# Tuning a minibinder against UreE

The target is the urease accessory protein UreE from Acidobacteriota, possibly just one domain of it: MEMFRTLVKTDALAVENRMVAVRYFELRTLRGARRYSAEILLGPGDRIILDDDSVTNLEARTTCLVPATLHSRMLARAVAAA

The starting design is an 89-residue helical minibinder: EEEEEEEERRRRRIRRLLIAAMESLIPLYELGGGDPDLKRYFLREAGPLLKTMKAFYRLLKEKGADEDEIAELKSLKKFFKRYVKRVKN

The two are predicted to dock like this:
Amino acid sequence: MEMFRTLVKTDALAVENRMVAVRYFELRTLRGARRYSAEILLGPGDRIILDDDSVTNLEARTTCLVPATLHSRMLARAVAAA
Amino acid sequence: EEEEEEEERRRRRIRRLLIAAMESLIPLYELGGGDPDLKRYFLREAGPLLKTMKAFYRLLKEKGADEDEIAELKSLKKFFKRYVKRVKN
């Protein structure tokens, strides 16, 4: 199955004085079906990829996932420094 | 004196981040509606969070922290553990 990938939106989410970049892609098949993916850049070599049928759903999921992941990592660092 | 204030600031920061992490994870699962990708991400983050709650609970008891703080953390840990168990089922 052939798919065409196009960057359709970029966003930046602020959590606890950190900025997390998110890139949204549209994936289209030759039959015209549309799917979307979000690439969440948490840091160097650290990313999460989500797929969904709509950008709106991806945005909602990203808005929840990014703070959850970032707070967990900040907590781990704070505990380790203690 | 300075060391006591610094340690107290660290404990408050850890507690705040712990609550924020838990409160961020719960909507992730609830909004996911059984989505396998979101369930996987939730469980990936939930395990280390529970371990951290347990470690912090021990630290508070060892340091003789305020009884209300210890009780609050115990309740939080118990709630989240039950929640995670429900998600796994």
């Amino acid at each position: 199955m052939e798919m065409f990938r196009t960057l359709v939106k970029t966003d930046a989410l602020a959590v606890e004085n950190r900025m997390v970049a998110v890139r949204y892609f549209e994936l289209r098949t030759l039959r015209g079906a549309r799917r979307y993916s979000a690439e969440i850049l948490l840091g160097p070599g650290d990313r999460i990829i989500l797929d969904d049928d709509s950008v709106t759903n991806l945005e909602a999921r990203t808005t929840c996932l990014v703070p959850a992941t970032l707070h967990s990592r900040m907590l781990a660092r704070a505990v380790a420094a203690a | 004196e300075e060391e006591e204030e610094e340690e107290e600031r660290r404990r408050r920061r850890i507690r705040r981040l712990l609550i924020a992490a838990m409160e961020s994870l719960i909507p992730l699962y609830e909004l996911g509606g059984g989505d396998p990708d979101l369930k996987r991400y939730f469980l990936r983050e939930a395990g280390p969070l529970l371990k951290t709650m347990k470690a912090f609970y021990r630290l508070l008891k060892e340091k003789g922290a305020d009884e209300d703080e210890i009780a609050e953390l115990k309740s939080l840990k118990k709630f989240f553990k039950r929640y995670v168990k429900r998600v796994k089922n």

The site is a helical stretch of the target, running from Arg61 toward the C-terminus, with a strand alongside at Ile48 to Asp51. The binder's first helix lies along target Cys64, Ala68, His71, Leu75 and Val79, while its second reaches Ile48, Arg61, Leu65, Ser72 and Leu75. Binder Arg16 forms a salt bridge with target Glu16, and binder Asp35 forms another with target Arg61.

Every structure and outcome here is computed, so the verdicts reflect predicted interface quality and no measured affinity. Each trial is compared with the parent, meaning the best design up to that point, and mutations always refer to the binder.

## The helical face and its C-terminal edge

Trial 1, L18I/L28D, scores below the parent. Binder Leu18 starts out against target Leu75, and Leu28 against target Cys64 and Leu65, but the mutant cannot be placed reliably on the target. Leucine to isoleucine is a modest change of shape, whereas aspartate brings a charge to a nonpolar patch. That makes L28D the likelier cause, though the pair does not separate them.

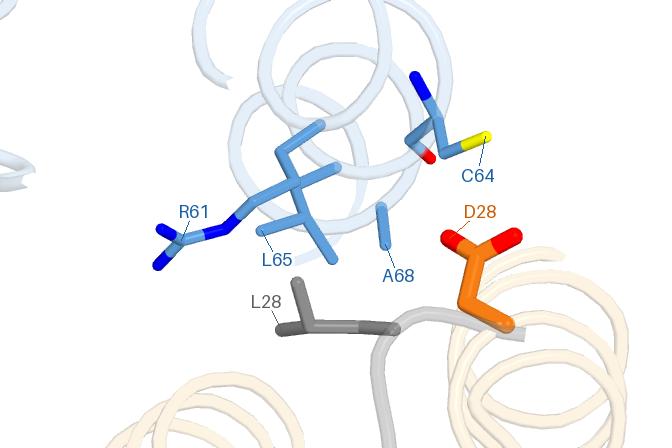
L28D near target Arg61, Cys64, Leu65 and Ala68, with the old side chain in gray, the new one in orange and target residues in blue. Each close-up shows one of several predicted models, with close polar atoms joined by dashes; the description keeps to bonds found in a majority of the models.

Trial 2 is L59M, and it scores about level with the parent. Leu59, on the binder's second helix, has no consistent contact with the target, and the flexible methionine only grazes target Ala82. So marginal a touch apparently adds little, and the parent stays.

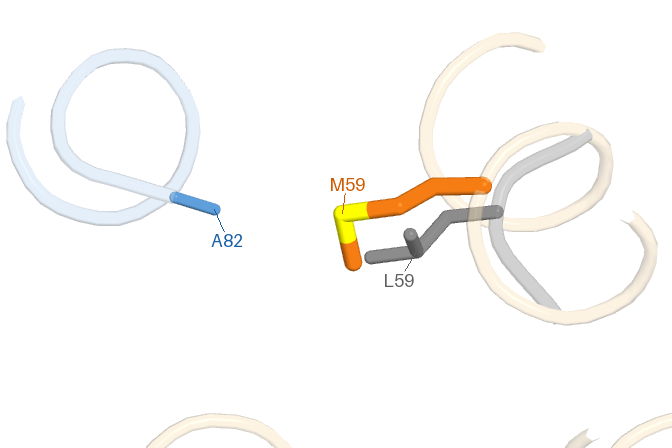
L59M beside target Ala82.

In trial 3, K63R also leaves the score about where it was. Binder Lys63 sits clear of the target, and arginine keeps its charge while just brushing target Ala82. A salt bridge appears elsewhere, between binder Asp37 and target Arg61, without a noticeable benefit. The mutation is not kept.

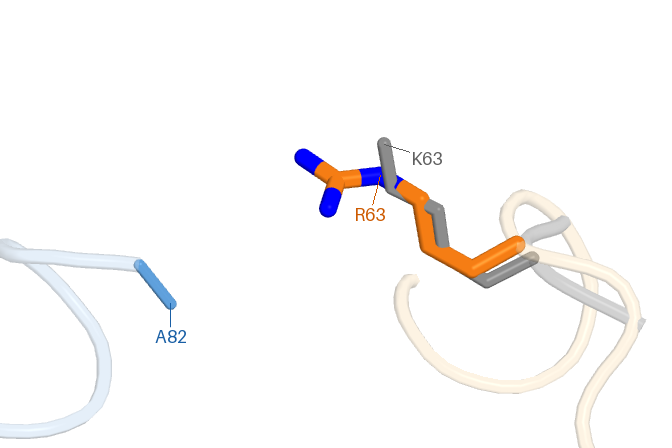
K63R near target Ala82, with the old binder laid onto the new pose.

Trial 4, I14Q, scores below the parent. Ile14, on the binder's first helix, rests against target Val79, and with glutamine there the predicted binding mode becomes uncertain. An amide prefers water or a hydrogen-bond partner, and valine offers neither, so the likely cost is a lost hydrophobic contact.

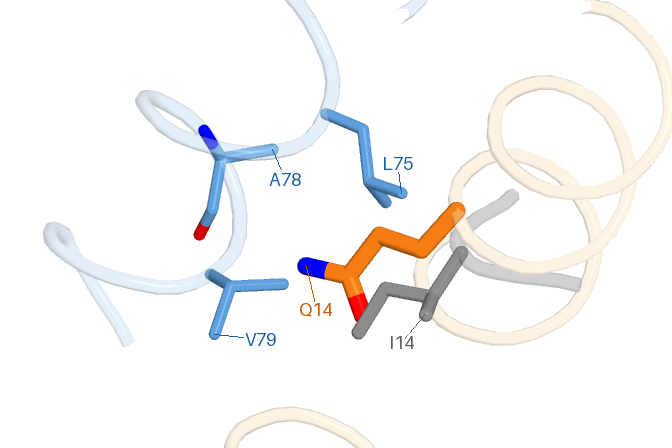
I14Q with target Leu75, Ala78 and Val79.

## Around Leu50 and Leu75

With D37Q, trial 5 scores above the parent. Asp37, near the start of the binder's second helix, makes only glancing contact with target Arg61, while Gln37 settles against target Leu50 on the strand. Glutamine is longer and uncharged, which plausibly suits a spot with both a leucine and the acidic target Asp51 nearby. This design becomes the parent.

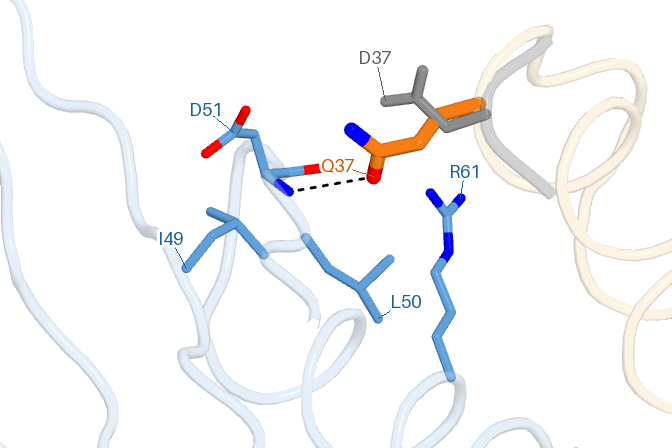
D37Q among target Ile49, Leu50, Asp51 and Arg61.

Trial 6, L17T/E45Q, scores far below the parent. Binder Leu17 covers target Met74 and Leu75, and Glu45 hydrogen-bonds to target Ser72. After the change, no dependable pose emerges. Threonine is shorter, more polar and less comfortable in a helix than leucine, whereas glutamine can still form hydrogen bonds. I would suspect L17T first, although neither mutation is tested alone.

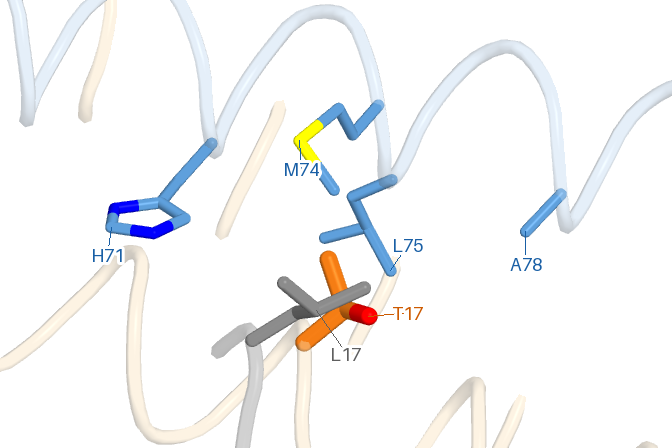
L17T facing target His71, Met74, Leu75 and Ala78.

R10Q, in trial 7, scores much the same as the parent. Binder Arg10 skims target Ala78, Ala81 and Ala82, and glutamine skims only Ala82. These alanines offer no partner for a charge, which may be why removing it matters so little. The parent is unchanged.

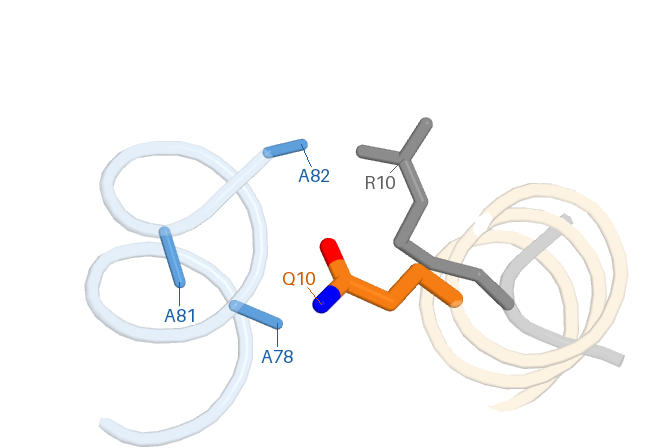
R10Q near target Ala78, Ala81 and Ala82.

Trial 8 combines L18I/T52S and scores above the parent. Both positions, one on each contacting helix, lie against target Leu75 before and after, and binder Glu45 gains contact with target Thr69. Reshaping one side chain and trimming the other may let the helices seat better, but the credit cannot be divided. Both mutations carry forward. Since Ile18 is acceptable here, L28D looks all the more responsible for trial 1.

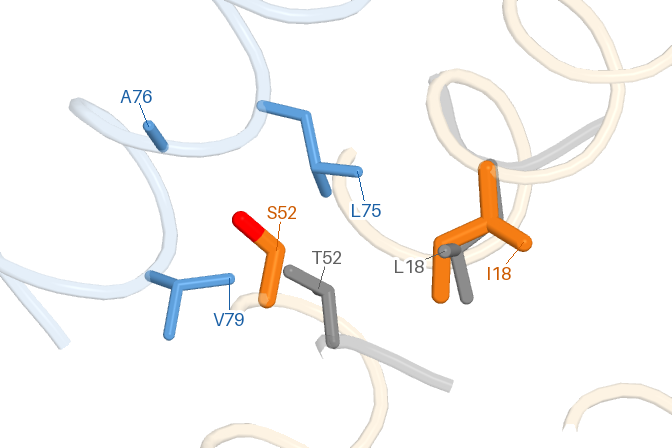
L18I/T52S around target Leu75, Ala76 and Val79.

## The strand and the neighboring helical face

Trial 9, R10W/I18Y/Y41V/L49Q, scores below the parent. Binder Tyr41 lies across target Ile48, Leu50 and Leu65 and hydrogen-bonds to the backbone of target Ile49, while valine keeps only the Leu65 contact. Tyr18 makes much less contact with target Leu75 than Ile18 does, and Gln49 loses a faint touch on that same leucine.

Binder Trp10 does gain packing on target Ala82, as does Leu31 on target Cys64. Poorer coverage of Leu75 and the strand may outweigh those gains, but no single mutation can be blamed.

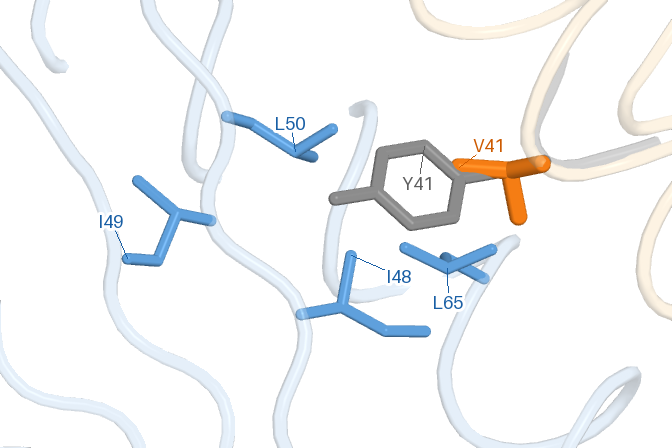
Y41V beside target Ile48, Ile49, Leu50 and Leu65.

In trial 10, R16K/L17Y/L28Q/R44Q scores far below the parent, and the complex has no trustworthy pose. The mutations alter the binder's salt bridge to target Glu16 and replace the leucines covering target Met74/Leu75 and Cys64/Leu65. Removing binder Arg44 from the vicinity of target Arg73 should relieve repulsion, but any such benefit is hidden. Taken with trials 1 and 6, this suggests that a bulky ring or a polar group is a poor substitute for those leucines.

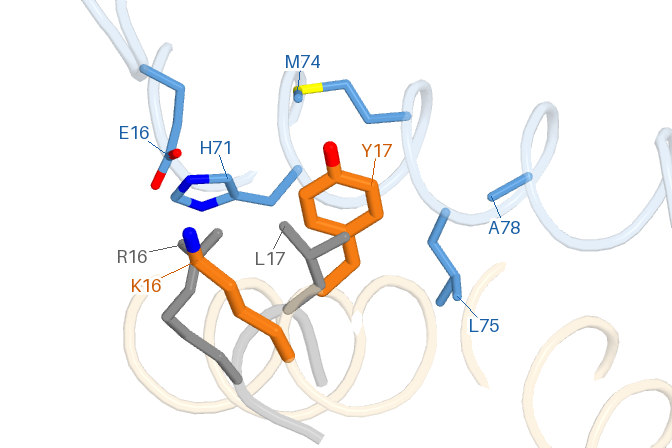
R16K/L17Y with target Glu16, His71, Met74, Leu75 and Ala78.

Trial 11 makes Y41E alone and scores about level with the parent. Glutamate retains contact with target Leu65 but gives up the tyrosine's packing on Ile48 and Leu50 and its backbone hydrogen bond. Meanwhile, binder Gln37 gains a hydrogen bond to target Arg61, which may compensate. The ring is evidently dispensable, so its loss is a weaker explanation for trial 9. The parent keeps Tyr41.

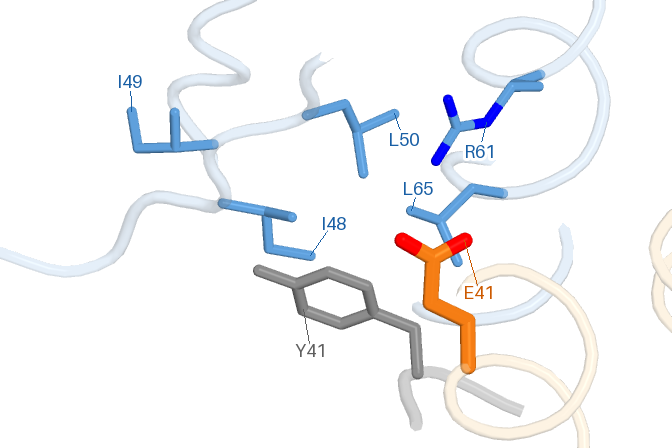
Y41E among target Ile48, Ile49, Leu50, Arg61 and Leu65.

Y41E/K63R, trial 12, again scores on a par with the parent. This time binder Glu41 leans on target Leu50, and Arg63 just reaches target Ala82. Binder Gln37 hydrogen-bonds to target Arg61, while Asp35 loses its salt bridge there. The contacts rearrange without a net benefit, and neither mutation is adopted.

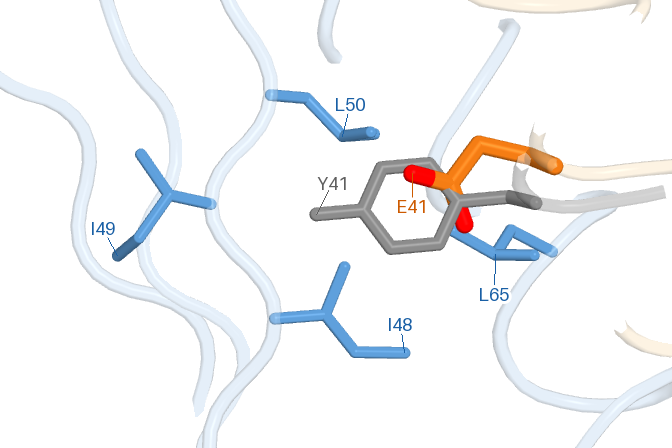
Y41E with target Ile48, Ile49, Leu50 and Leu65.

Trial 13, A20L/L31D/Q37G/L59V, scores below the parent. Glycine removes binder Gln37's packing on target Leu50 and its hydrogen bond to the backbone of target Asp51. Asp31 loses a light touch on target Ala60 and Cys64, and Val59 pulls back from target Ala82, while Leu20 still meets target His71.

Binder Tyr41 also loses its backbone hydrogen bond and Glu45 its contact with target Thr69, although Arg44 no longer sits close to target Arg73. Given trial 5 and glycine's tendency to loosen helices, Q37G is a reasonable suspect among these changes.

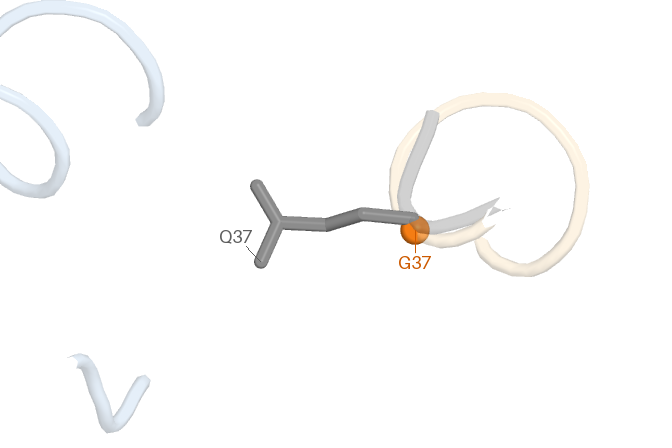
Q37G, with the old binder laid onto the new pose and no target residue close enough to draw.

Trial 14 brings Y41E/P48N/L49T/A55K and scores above the parent. Binder Thr49 hydrogen-bonds to target Ser72, which leucine only grazes, and Lys55 reaches far enough to pack against target Val79. Asn48 barely meets Ser72, though replacing proline may relax the helix. Glu41 keeps only the contact with target Leu65.

Elsewhere, binder Leu31 packs against target Cys64, Asp35 packs against target Arg61, and Gln37 bonds to the backbone of target Ile49. Y41E alone makes little difference, so the gain probably involves the other mutations. All four enter the parent.

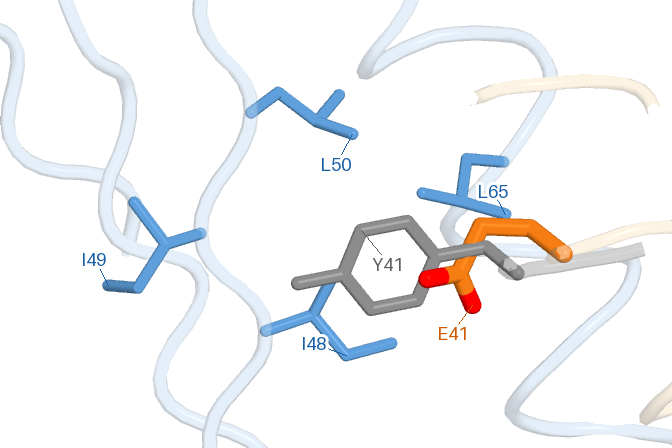
Y41E next to target Ile48, Ile49, Leu50 and Leu65.

## The rim at Cys64, Ser72 and Val79

L31K, in trial 15, scores above the parent and is carried forward. Both leucine and lysine, at the end of the binder's first helix, lie against target Cys64, so the contacts do not explain the gain. One possibility is that lysine's carbon chain preserves the packing while its charged tip suits the surrounding water.

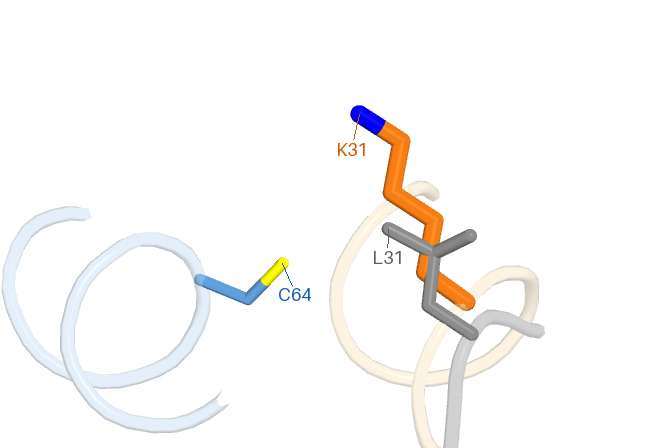
L31K against target Cys64.

Trial 16, I14M/E45A/K63R/V87A, scores above the parent. Binder Met14 keeps isoleucine's contacts with target Ala78 and Val79 and extends to Ala82. Ala45 retains a backbone hydrogen bond to target Ser72 but gives up glutamate's side-chain bond to it, its packing on Thr69 and Ser72, and its salt bridge with Arg73. Binder positions 63 and 87 stay off the target.

Binder Gln37 trades its bond to the target Ile49 backbone for bonds to Asp51 and Arg61. Glu41 gains target Ile48, and Asp35 loses its packing on Arg61. Wider nonpolar coverage by methionine is a plausible contributor, though it is not isolated. The whole set is kept.

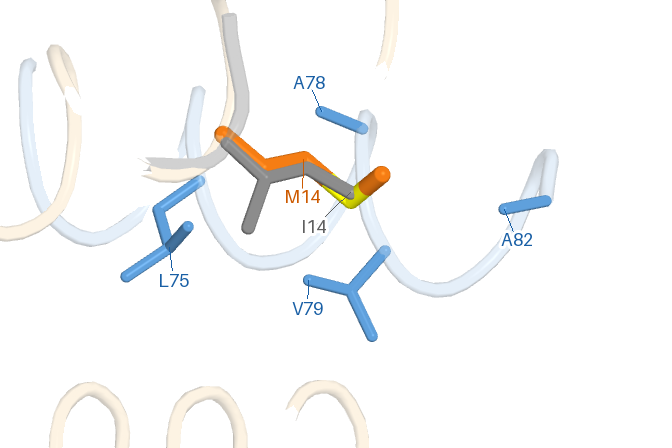
I14M over target Leu75, Ala78, Val79 and Ala82.

Trial 17 is R44K, which scores about the same as the parent. Neither side chain makes a lasting contact with the target in this background, and the charge is unchanged, so the binder keeps Arg44.

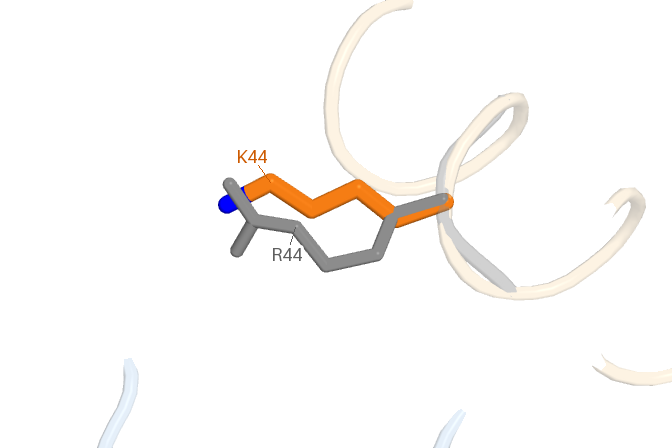
R44K, with no target residue close enough to draw.

In trial 18, E23K/A45D/N48Q/S52T scores below the parent. Binder Asp45 adds a hydrogen bond to target Thr69, packing on Thr69 and Ser72, and a salt bridge with Arg73. Gln48 reaches target Ala76, Thr52 adds Val79 to its Leu75 contact, and Lys23 stays off the target.

Binder Met14, however, loses target Ala82, and Gln37 swaps a bond to target Asp51 for one to the Ile49 backbone. The added contacts do not account for the drop. Partly burying an aspartate may be costly, or the larger side chains may shift the helix.

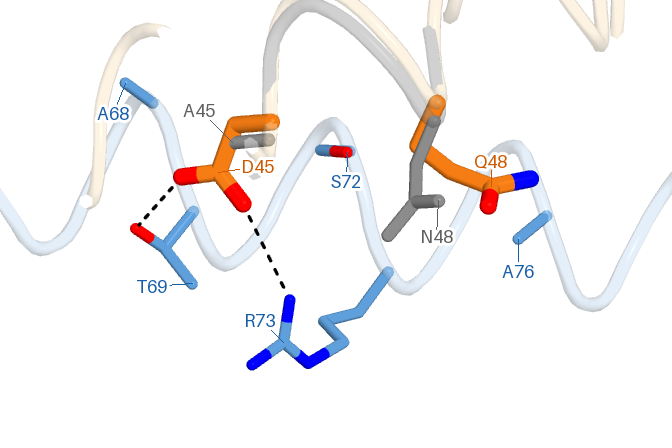
A45D/N48Q along target Ala68, Thr69, Ser72, Arg73 and Ala76.

Trial 19, D35E/S52N/K55R/F56L, scores below the parent. Glu35, in the binder's loop, keeps the salt bridge to target Arg61 and adds packing there. Asn52 touches target Val79 as well as Leu75, Arg55 stays on Val79, and Leu56 loses phenylalanine's slight contact with it. Binder Gln37 and Thr49 lose their hydrogen bonds to target Arg61 and Ser72, respectively. Glu35 may compete for Arg61, and Asn52 may crowd a nonpolar spot, but these effects cannot be separated.

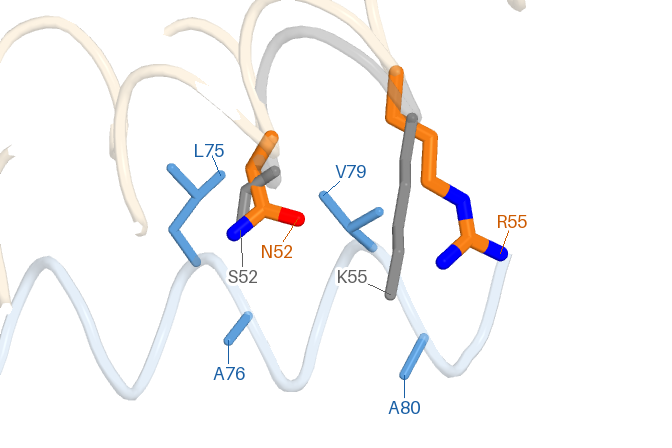
S52N/K55R near target Leu75, Ala76, Val79 and Ala80.

## The interface as a whole

The best design comes from trial 16. It scores far above the starting design, and its interface is predicted with confidence: EEEEEEEERRRRRMRRLIIAAMESLIPLYEKGGGDPQLKREFLRAAGNTLKSMKKFYRLLKERGADEDEIAELKSLKKFFKRYVKRAKN

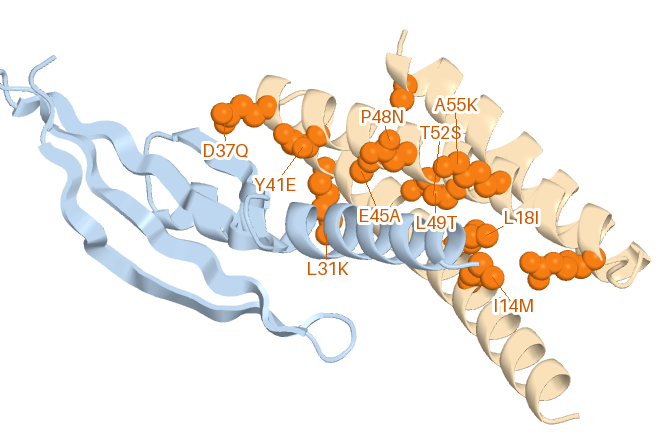
The final complex, with the target in pale blue, the binder in pale orange and side chains that differ from the start as orange spheres.

The predictions favor a nonpolar stripe along the binder's first helix. Met14 covers target Ala78, Val79 and Ala82, Leu17 and Ile18 meet Met74 and Leu75, and Leu28 covers Cys64, Leu65 and Ala68. Between them, binder Ala20 and Ala21 sit against target His71, and Ser24 and Leu25 against Ala68. Designs with polar replacements at 14, 17 or 28 all lose a reliable pose, though only I14Q is tested alone.

Around that stripe, the modelled interface favors side chains that combine packing with polarity. Binder Gln37 lies on target Leu50 and bonds to Asp51 and Arg61, with Leu38 packing alongside. Lys31 and Lys55 rest on target Cys64 and Val79, and Arg16 and Asp35 keep their salt bridges to target Glu16 and Arg61. Position 41 accepts tyrosine or glutamate.

Facing target Ser72 and Leu75, the best-scoring binder uses small residues at Ala45, Thr49 and Ser52, although each arrives with other mutations. The predictions argue against polar groups in the nonpolar stripe and, more tentatively, against tyrosine at 17 or 18, glycine at 37 and larger side chains at 52.